# Holding an Arginine: An Antibody Fv on a Bacterial Thioesterase

## How the starting design sits

Our target is a thioesterase domain-containing protein from Rhodobacterales, and our binder is an antibody Fv, a heavy chain (HC) paired with a light chain (LC). Everything here is computed rather than measured: a structure prediction model supplies the poses, and "better" or "worse" reflects how favorably it judges each variant's interface. Whether any of these designs binds in reality is unknown.

Target sequence: MTTRAAYPAFVALQTRWSDNDEYGHMNNAAYYQLFDTAVSNWQQDNGLIIRGPNATRFVVVENGCKYHRETGYPHPLQIGLRIPHIGRSSVRFDLGLFQDDQDTPCATGFFAMVHVGDTGQSAPLPDPVRAIFQRLATPA

Starting design: VH: EVQLQESGPGLAKPSQTLSLTCSVTGSSVTSGIWNWIRKFPGNKLEYMGYIQYSGSAYYNPSLKSQISITRDTSKNHYYLQLNSVTTEDTATYYCARDGVRLILADVWGTGTTVTVSS VL: DIVLTQSPASLPVSLGQRATISCRASKSDSGGYEIIVHWYQQKPGQPPKPLIYLTSSLASGVPARFSGSGSGTDFTLNIHPVEEEDAATYYCQHDGYTVWTFGGGTKLEIK

The two are predicted to dock like this:
């Protein structure tokens, strides 16, 4: 069972009124947006340039989400991050979405991403970028 | 459409330097990751190395003392040079490019067979 | 470095049956990252082509009778039902830090 202890880093995010569906629960698209925001915020806070002409660019190859417990606006959320795999050009983030002080996640997800150059072709991770990702490396 | 084609001597003698060319059309060798892989008799594959967009090359440590991978951006070619070959270097040699959204080689050449014998 | 061991080396299968190909990774001392494998298919007279990436995701144009699974050090490619065009050699591959590693290959034969 996945708990908060599985994640070496957390990003705090607020929910929004528009995150909820007509039944008062977070809609499926909002989960992916929160996960994507958490990955981007963590990258930026850890020294990756993710926007502009000098950005290290990534494209998503695959992602997914499993829903375990309902959540939504107005709850503040924390998103746990770990990196179980770093390849030559790729990185996988595993994510957990936590409400309040709960030790088990409301949702779990992953993003598999590939570094790309200016023309959209895959490119090896630069050594400084790899070192940043290694801060979240977790054994299987 | 990206296409890769290997060319080489077909036959080499032990102790010679093997030189192979990968001709690339439909994409620039200055973009992406360009690999060399060989298949031995008996169907075993060995990853040899790559050259990337910057011109930097990386080699399988088992080949590091023998191998060089270079490119000619004006011809849109990249090259494999393998020094001091032995009969154990008899193989079919492939060039291959990494896929854009795949994290593996998606486009391969047809292969060129090199036999190393006296 | 990680060594990938495929079994069996040769796999004769009747049409319509299930083919199961195993890929086992050695344990690496280099960091304990999760092992993820890719699979390639190489038909006679053709170069290898992508079949499965990220252990279980089908490459473009690959029919649903192919599936990949596994975790830890043990990975499996399944083909069910086997069709005549599936006669090929199958390779698993691991994407490490600097060097890709291939399994020894499994030749699938239609008997």
């Amino acid at each position: 069972m996945t708990t908060r202890a599985a994640y070496p880093a957390f990003v705090a995010l607020q929910t929004r009124w528009s995150d909820n569906d007509e039944y008062g629960h977070m809609n499926n698209a909002a989960y992916y947006q929160l996960f994507d925001t958490a990955v981007s915020n963590w990258q930026q806070d850890n020294g990756l340039i993710i926007r502009g002409p000098n950005a290290t660019r990534f494209v998503v190859v695959e992602n997914g989400c499993k829903y375990h417990r309902e959540t939504g606006y107005p709850h503040p959320l924390q998103i746990g991050l770990r990196i179980p795999h770093i390849g030559r050009s790729s990185v996988r983030f595993d994510l957990g979405l936590f409400q309040d002080d709960q030790d088990t996640p409301c949702a779990t997800g992953f993003f598999a991403m590939v570094h790309v150059g200016d023309t959209g072709q895959s490119a090896p991770l630069p050594d400084p970028v790899r070192a940043i990702f290694q801060r979240l490396a977790t054994p299987a | 459409e990206v296409q890769l084609q290997e060319s080489g001597p077909g036959l080499a003698k032990p102790s010679q330097t093997l030189s192979l060319t990968c001709s690339v059309t439909g994409s620039s060798v200055t973009s992406g990751i360009w690999n060399w892989i060989r298949k031995f008799p008996g169907n075993k594959l060995e990853y040899m190395g790559y050259i990337q967009y910057s011109g930097s090359a990386y080699y399988n440590p088992s080949l590091k003392s023998q191998i060089s991978i270079t490119r000619d951006t004006s011809k849109n070619h990249y090259y494999l040079q393998l020094n001091s070959v032995t009969t154990e270097d008899t193989a079919t040699y492939y060039c291959a490019r990494d896929g854009v959204r795949l994290i593996l080689a998606d486009v391969w050449g047809t292969g060129t067979t090199v036999t190393v014998s006296s | 470095d990680i060594v990938l061991t495929q079994s069996p080396a040769s796999l004769p299968v009747s049409l319509g049956q299930r083919a199961t190909i195993s890929c086992r990774a050695s344990k690496s001392d280099s960091g304990g990252y999760e092992i993820i494998v890719h699979w390639y298919q190489q038909k006679p007279g053709q170069p290898p082509k992508p079949l499965i990436y990220l252990t279980s995701s089908l490459a473009s144009g690959v029919p649903a009778r192919f599936s990949g699974s596994g975790s830890g050090t043990d990975f499996t490619l399944n083909i069910h039902p086997v069709e005549e065009e599936d006669a090929a050699t199958y390779y698993c591959q691991h994407d490490g830090y600097t060097v890709w590693t291939f399994g020894g290959g499994t030749k699938l034969e239609i008997k």

Residues are numbered straight along each chain as shown, not by an antibody scheme.

In the starting pose, the two chains close around target R88. From the HC, D98 forms a salt bridge with it, N35 and Y47 hydrogen-bond to it, and Y50 lies against it. From the LC, W100 covers it. Around this center, HC I33, Q52 and Y53 rest on the target's 122–124 stretch, while LC CDR-L1 follows the loop at P84 and H85 and reaches A137.

Each variant below is built on the best design so far and compared with it.

## CDR-L3, CDR-L1 and the end of CDR-H3

We begin in CDR-L3 with the substitution W100I in the LC. According to the prediction, W100I makes the binder far worse at holding the target, so the starting design remains our reference. W100 lies against target R88; with I100, the model can no longer place the residue confidently. A plausible reason is that isoleucine is smaller and lacks the aromatic face that tryptophan can offer an arginine.

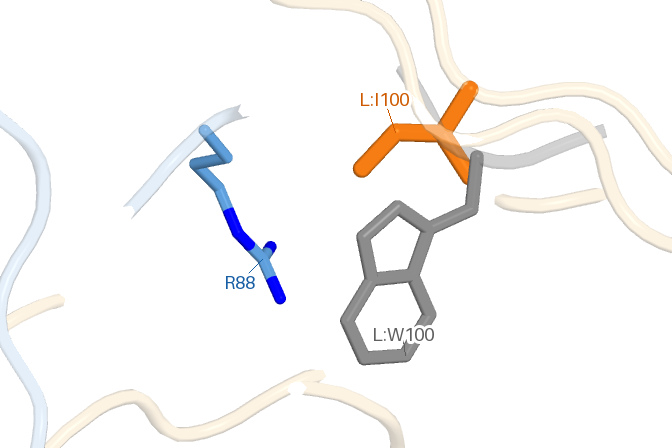
LC W100I beside target R88, with the old side chain in gray, the new one in orange and the target in blue. The close-ups each come from a single predicted structure, whose polar contacts are dashed; the text counts only contacts that most of the models share.

The next variant carries two substitutions, I103V in HC CDR-H3 and Y33T in LC CDR-L1. This pair in the binder: likely a better binder than the running best, and it carries forward. HC V103 keeps its contact with target V114 but gives up the one with S90. LC Y33 touched only target A137, whereas T33 meets P84, H85, I86 and A137. Perhaps the smaller side chain lets the loop settle closer, but the two changes came together, so neither can claim the gain.

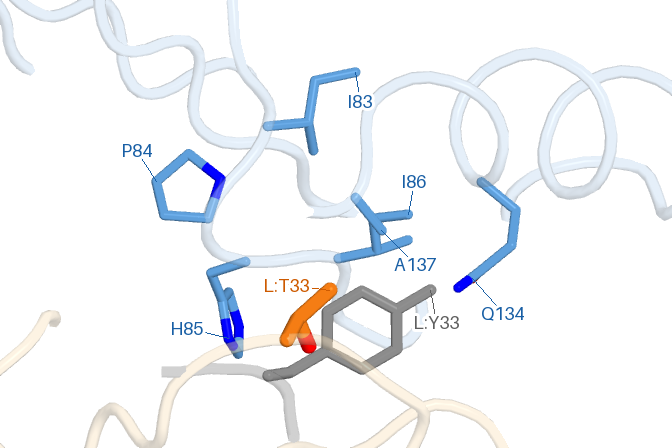
LC Y33T, with target residues I83, P84, H85, I86, Q134 and A137.

Staying in CDR-L1, we take I36T in the LC. Owing to I36T, the complex weakens in the model, and the best design so far stands. Residue 36 rests on target H85 both before and after, so the contact list alone does not account for the drop. Threonine is less greasy than isoleucine, which may make the same contact worth less.

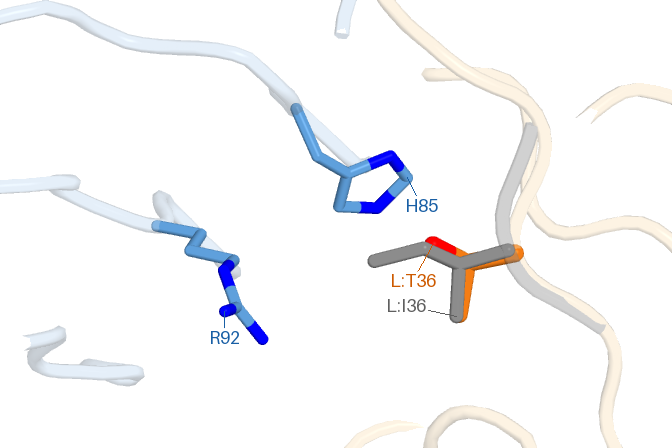
LC I36T, with target residues H85 and R92.

## The heavy-chain loops

Now two HC substitutions together: I33P in CDR-H1, and V103I, which restores the original residue in CDR-H3. According to the structural model, the pair decreases binding to the target, and we do not keep it. I33 spans target R88, S122, A123 and P124; P33 keeps only S122. I103 recovers S90 alongside V114, yet contacts from HC S31 to T119, G99 to S122 and V100 to Q121 disappear. Proline's rigid ring may fit this CDR-H1 position poorly, though the pairing leaves the blame unassigned.

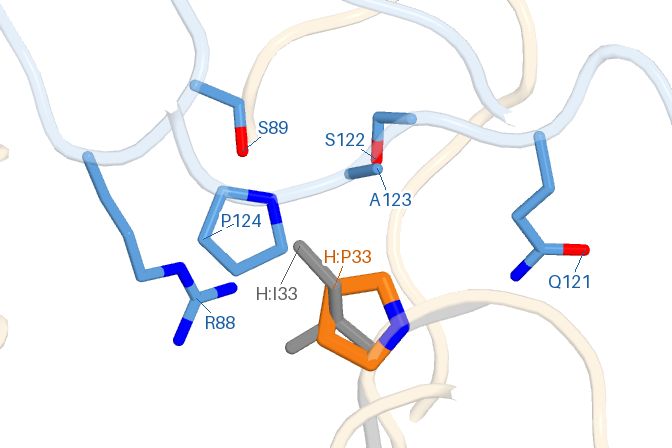
HC I33P, with target residues R88, S89, Q121, S122, A123 and P124.

Next comes L102H in HC CDR-H3. The L102H variant of this binder is predicted to be a stronger binder than the running best, so it becomes the best design so far. Neither L102 nor H102 holds a steady contact with the target. The differences lie nearby: HC R97 gains a hydrogen bond to target Q121, and V100 reaches V114 and V116, while R101 lets go of V59. The polar histidine may favor a different arrangement of the loop, but the contacts do not show how.

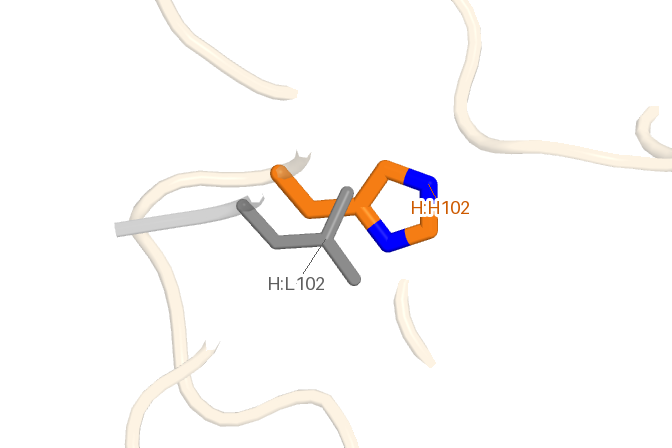
HC L102H, with no target residue close enough to be drawn.

The following variant combines I33T in HC CDR-H1 with L54E in LC CDR-L2. According to the prediction, this pair makes the binder worse at holding the target, and it is set aside. T33 keeps only P124 of the four target residues that I33 covered. LC L54 had grazed V61, E62 and A112; E54 has no lasting contact. The whole pose moves, and HC V100 loses V114 and V116, while H102 picks up V114. Threonine offers less greasy surface than isoleucine, a likely part of the cost, but the two substitutions cannot be separated.

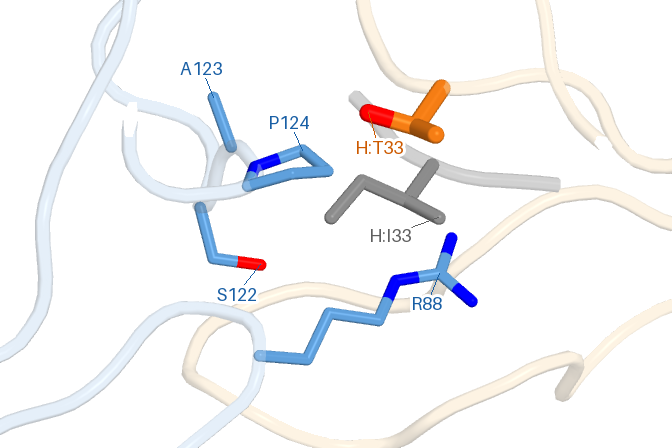
HC I33T, with target residues R88, S122, A123 and P124.

## Returning to CDR-L3

Here the substitution is Y97S in the LC. Y97S in the binder: likely on par with the running best, so the best design so far is unchanged. Y97 rests on target R130, and its backbone hydrogen-bonds to R88. S97 merely grazes G87, R88 and R130. Elsewhere, the backbone of LC G96 now bonds with that of R88, which may make up for what the smaller serine gives away.

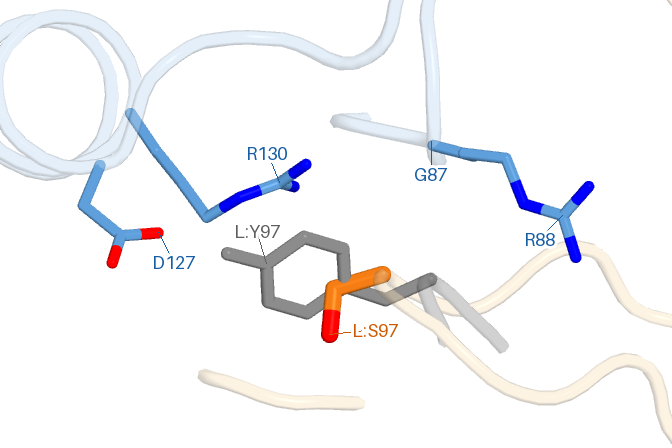
LC Y97S, with target residues G87, R88, D127 and R130.

One residue along sits T98D, also in the LC. Owing to T98D, the complex is expected to strengthen, and this variant carries forward. T98 had a backbone hydrogen bond to target R88; D98 has no steady contact of its own. Instead, LC E34 gains a hydrogen bond to the backbone of A140, and the backbone of LC D95 bonds to H85. In exchange, D95 no longer lies against G87 or R88, and HC I33 draws away from R88. The added negative charge may suit a surface rich in arginine, but these contacts do not prove it.

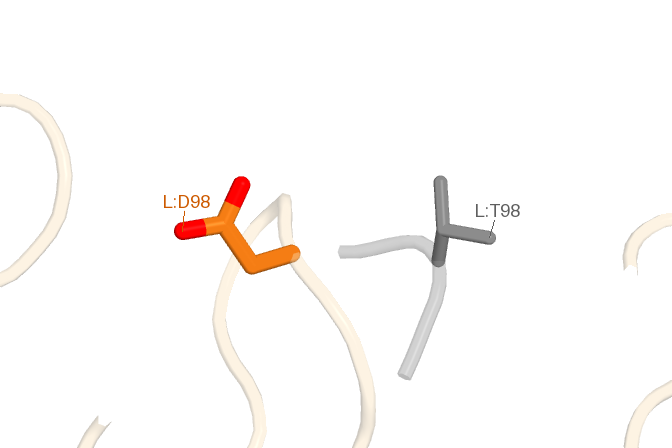
LC T98D, with the old binder laid onto the new pose and no target residue close enough to be drawn.

## The rims: CDR-H1 and CDR-L1

At the HC rim we take S31K in CDR-H1. According to the structural model, S31K decreases binding to the target, so the best design so far stays put. S31 both touches and hydrogen-bonds to target T119. K31 lies against T119 and Q121 but loses that bond. HC R97 also drops its bond to Q121, and V100 leaves V116 and S122, though I33 regains R88. A long, charged lysine probably disturbs a spot where a small polar residue fitted.

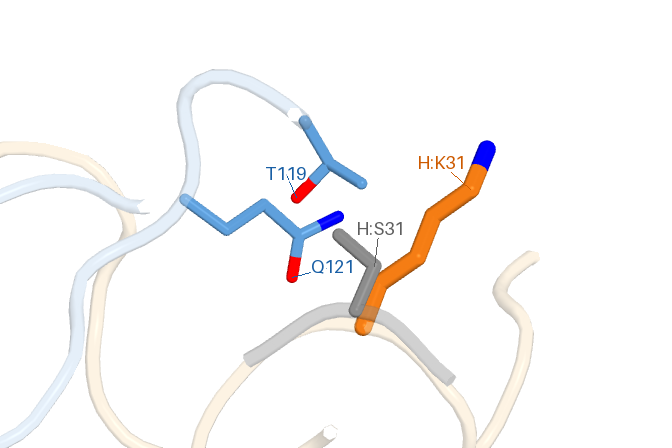
HC S31K, with target residues T119 and Q121.

Across to the LC, T33Y puts back the tyrosine of the starting design. The T33Y variant of this binder is predicted to be a weaker binder than the running best, and T33 stays. Y33 meets target H85, I86, Q134 and A137, and even hydrogen-bonds to Q134. But it loses P84, and the bonds from LC G31 to Q134 and from E34 to A140 go too. The bulk of tyrosine seems to displace its neighbors. Tested alone, this suggests threonine suits position 33 better than tyrosine, at least in this later design.

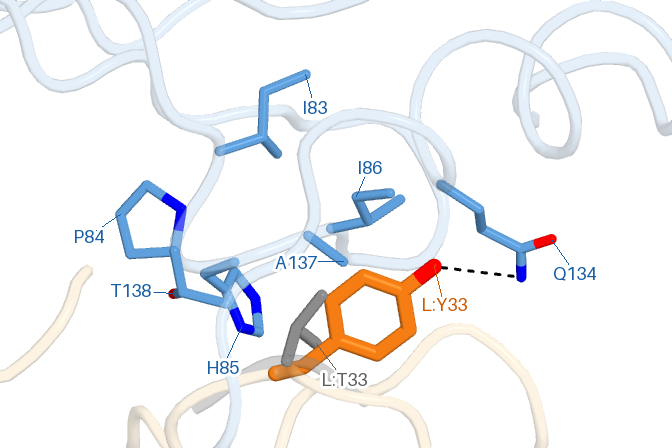
LC T33Y, with target residues I83, P84, H85, I86, Q134, A137 and T138.

At the same position we now try T33S. According to the prediction, T33S makes the binder no better or worse at holding the target, and the best design so far is retained. S33 touches only H85 and I86, giving up P84 and A137. Two LC hydrogen bonds vanish as well, E34 to A140 and D95 to H85. Serine is small and polar like threonine, which may be why the model tolerates these losses.

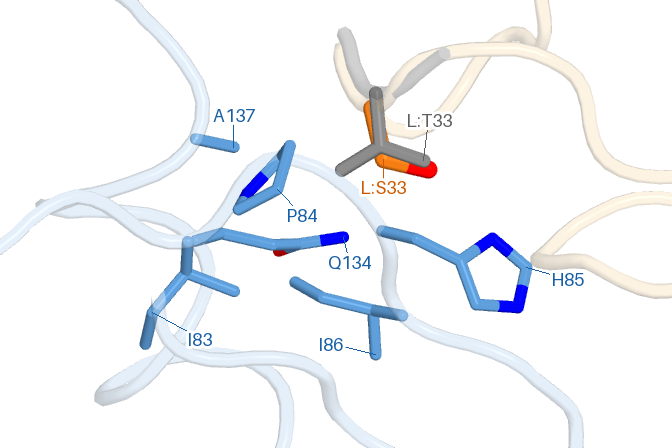
LC T33S, with target residues I83, P84, H85, I86, Q134 and A137.

Then a pair: Y50W in HC CDR-H2 and T33E in LC CDR-L1. Together in the binder: likely a far poorer binder than the running best, so neither is kept. HC W50 touches target R88 and P124 just as Y50 did. LC E33 only grazes P84, I86 and A137, and the bonds from G31 to Q134 and E34 to A140 are lost, although Y97 gains contact with R88. A charged side chain is a doubtful match for that largely nonpolar patch, but the pair does not tell us which change matters more.

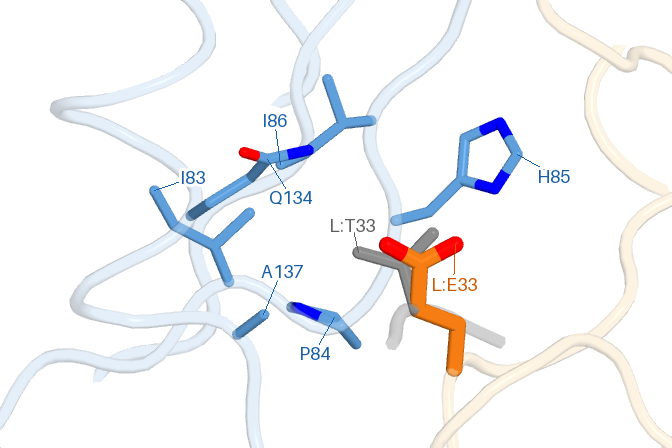
LC T33E, with target residues I83, P84, H85, I86, Q134 and A137.

## Around target R88

This variant places a tryptophan on each chain, I33W in HC CDR-H1 and Y97W in LC CDR-L3. Owing to the pair, the complex is predicted to weaken greatly, and the best design so far holds. I33 had rested on target S122, A123 and P124, and Y97 on R130. The model settles on no reliable position for either tryptophan. Their size may be too much for the space, but the two are not separated here.

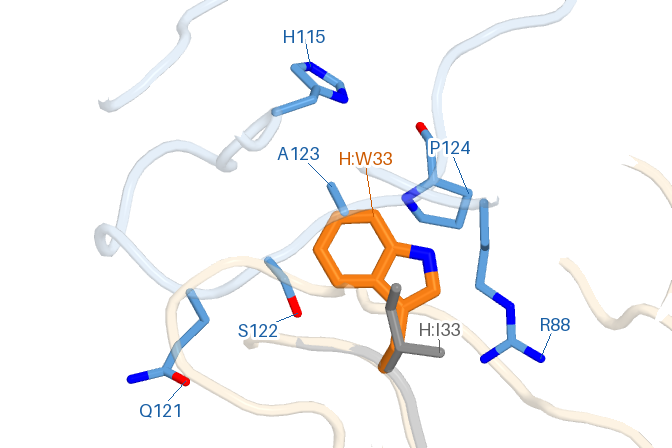
HC I33W laid onto the earlier design's pose, with target residues R88, H115, Q121, S122, A123 and P124.

Another pair follows, D98F in HC CDR-H3 and D95Y in LC CDR-L3. According to the structural model, the two together greatly decrease binding to the target, and both are dropped. HC D98 makes the salt bridge with target R88, while LC D95 hydrogen-bonds to the backbone of R88 and, through its own backbone, to H85. Neither replacement is placed with confidence. Removing two acids beside an arginine is a likely cost, with the shares unknown.

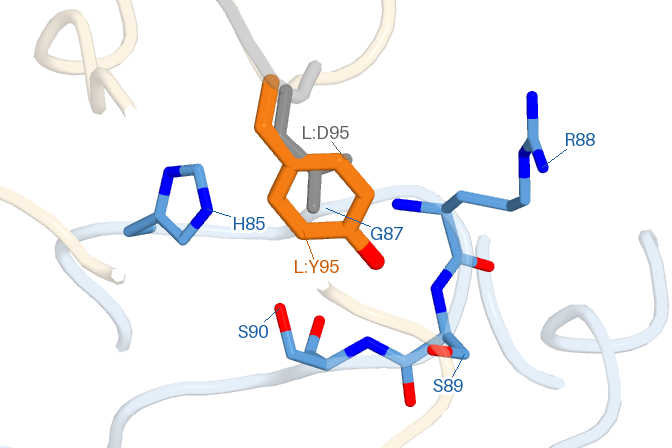
LC D95Y laid onto the earlier design's pose, with target residues H85, G87, R88, S89 and S90.

In HC CDR-H2, the substitution is Q52S. The Q52S variant of this binder is predicted to be a weaker binder than the running best, so Q52 remains. Both side chains touch target P124, and no contact is listed as lost. Serine is shorter, so it may simply cover the proline less well.

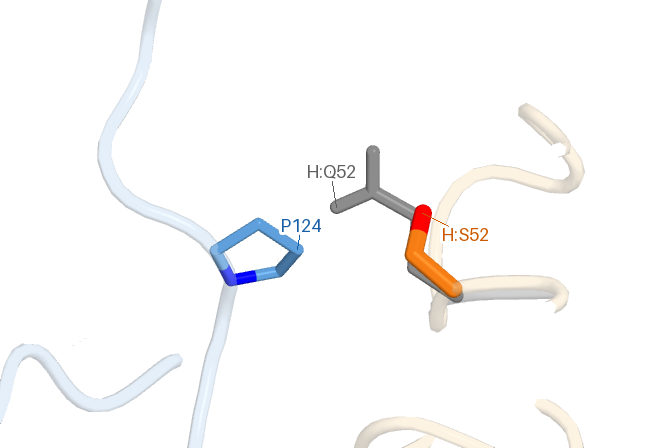
HC Q52S, with target residue P124.

Back in CDR-H3, we take D98Y in the HC, on its own. According to the prediction, D98Y makes the binder far worse at holding the target, and D98 stays. The aspartate's salt bridge with target R88 has no confident replacement. Tyrosine carries no negative charge to offer the arginine, the likeliest reason for so large a drop.

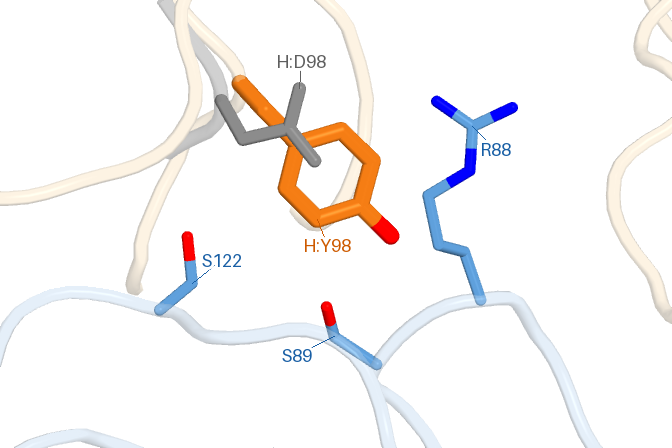
HC D98Y, with target residues R88, S89 and S122.

At HC position 52 again, the substitution is Q52E. Q52E in the binder: likely on par with the running best, so Q52 is kept. E52 still touches target P124, though LC E34 loses its bond to the backbone of A140. Glutamate is close to glutamine in size, which may matter more here than the added charge.

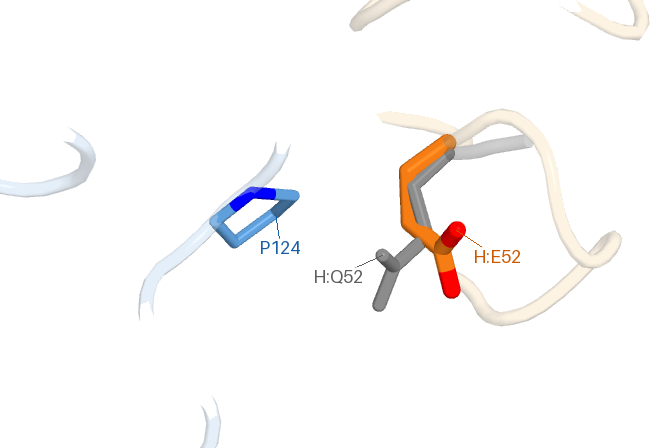
HC Q52E, with target residue P124.

## The final design

The best design overall carries four substitutions relative to the start: L102H and I103V in the HC, Y33T and T98D in the LC. It is predicted to be a far better binder than the starting design, with moderate confidence in its modelled interface.

Final design: VH: EVQLQESGPGLAKPSQTLSLTCSVTGSSVTSGIWNWIRKFPGNKLEYMGYIQYSGSAYYNPSLKSQISITRDTSKNHYYLQLNSVTTEDTATYYCARDGVRHVLADVWGTGTTVTVSS VL: DIVLTQSPASLPVSLGQRATISCRASKSDSGGTEIIVHWYQQKPGQPPKPLIYLTSSLASGVPARFSGSGSGTDFTLNIHPVEEEDAATYYCQHDGYDVWTFGGGTKLEIK

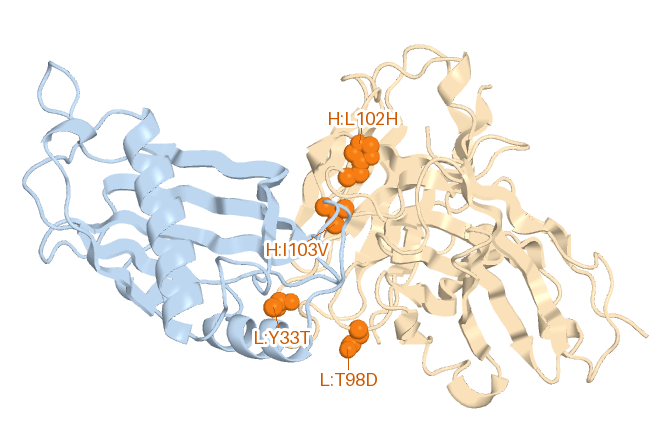
The whole final complex, with the target in pale blue, the binder in pale orange and the side chains that differ from the start as orange spheres.

## What this target wants from a binder

The predictions favor building around target R88. They want an acid at HC 98: tyrosine alone there is far worse, and phenylalanine fails similarly in a pair. They want a large aromatic at LC 100, where isoleucine is far worse. LC D95 looks worth keeping, but it was changed only alongside HC D98.

Beside the target's P84–I86 loop, LC 33 favors a small polar residue. Threonine and serine rate alike, and tyrosine rates lower; glutamate looks unpromising but was tried only with another change. At LC 36, greasy isoleucine is favored over threonine against H85.

On the 119–124 stretch, HC 31 favors small serine over lysine, and HC 52 favors glutamine or glutamate over the shorter serine. HC I33 appears well suited, since proline, threonine and tryptophan all came out worse, though always with a partner substitution. LC 97 is more forgiving: serine matches tyrosine, and tryptophan was tried only in a poor pair.

Finally, HC H102 and LC D98 are each favored without steadily touching the target. Residues beside the contacts deserve testing too, even when the model's contacts cannot say why they help.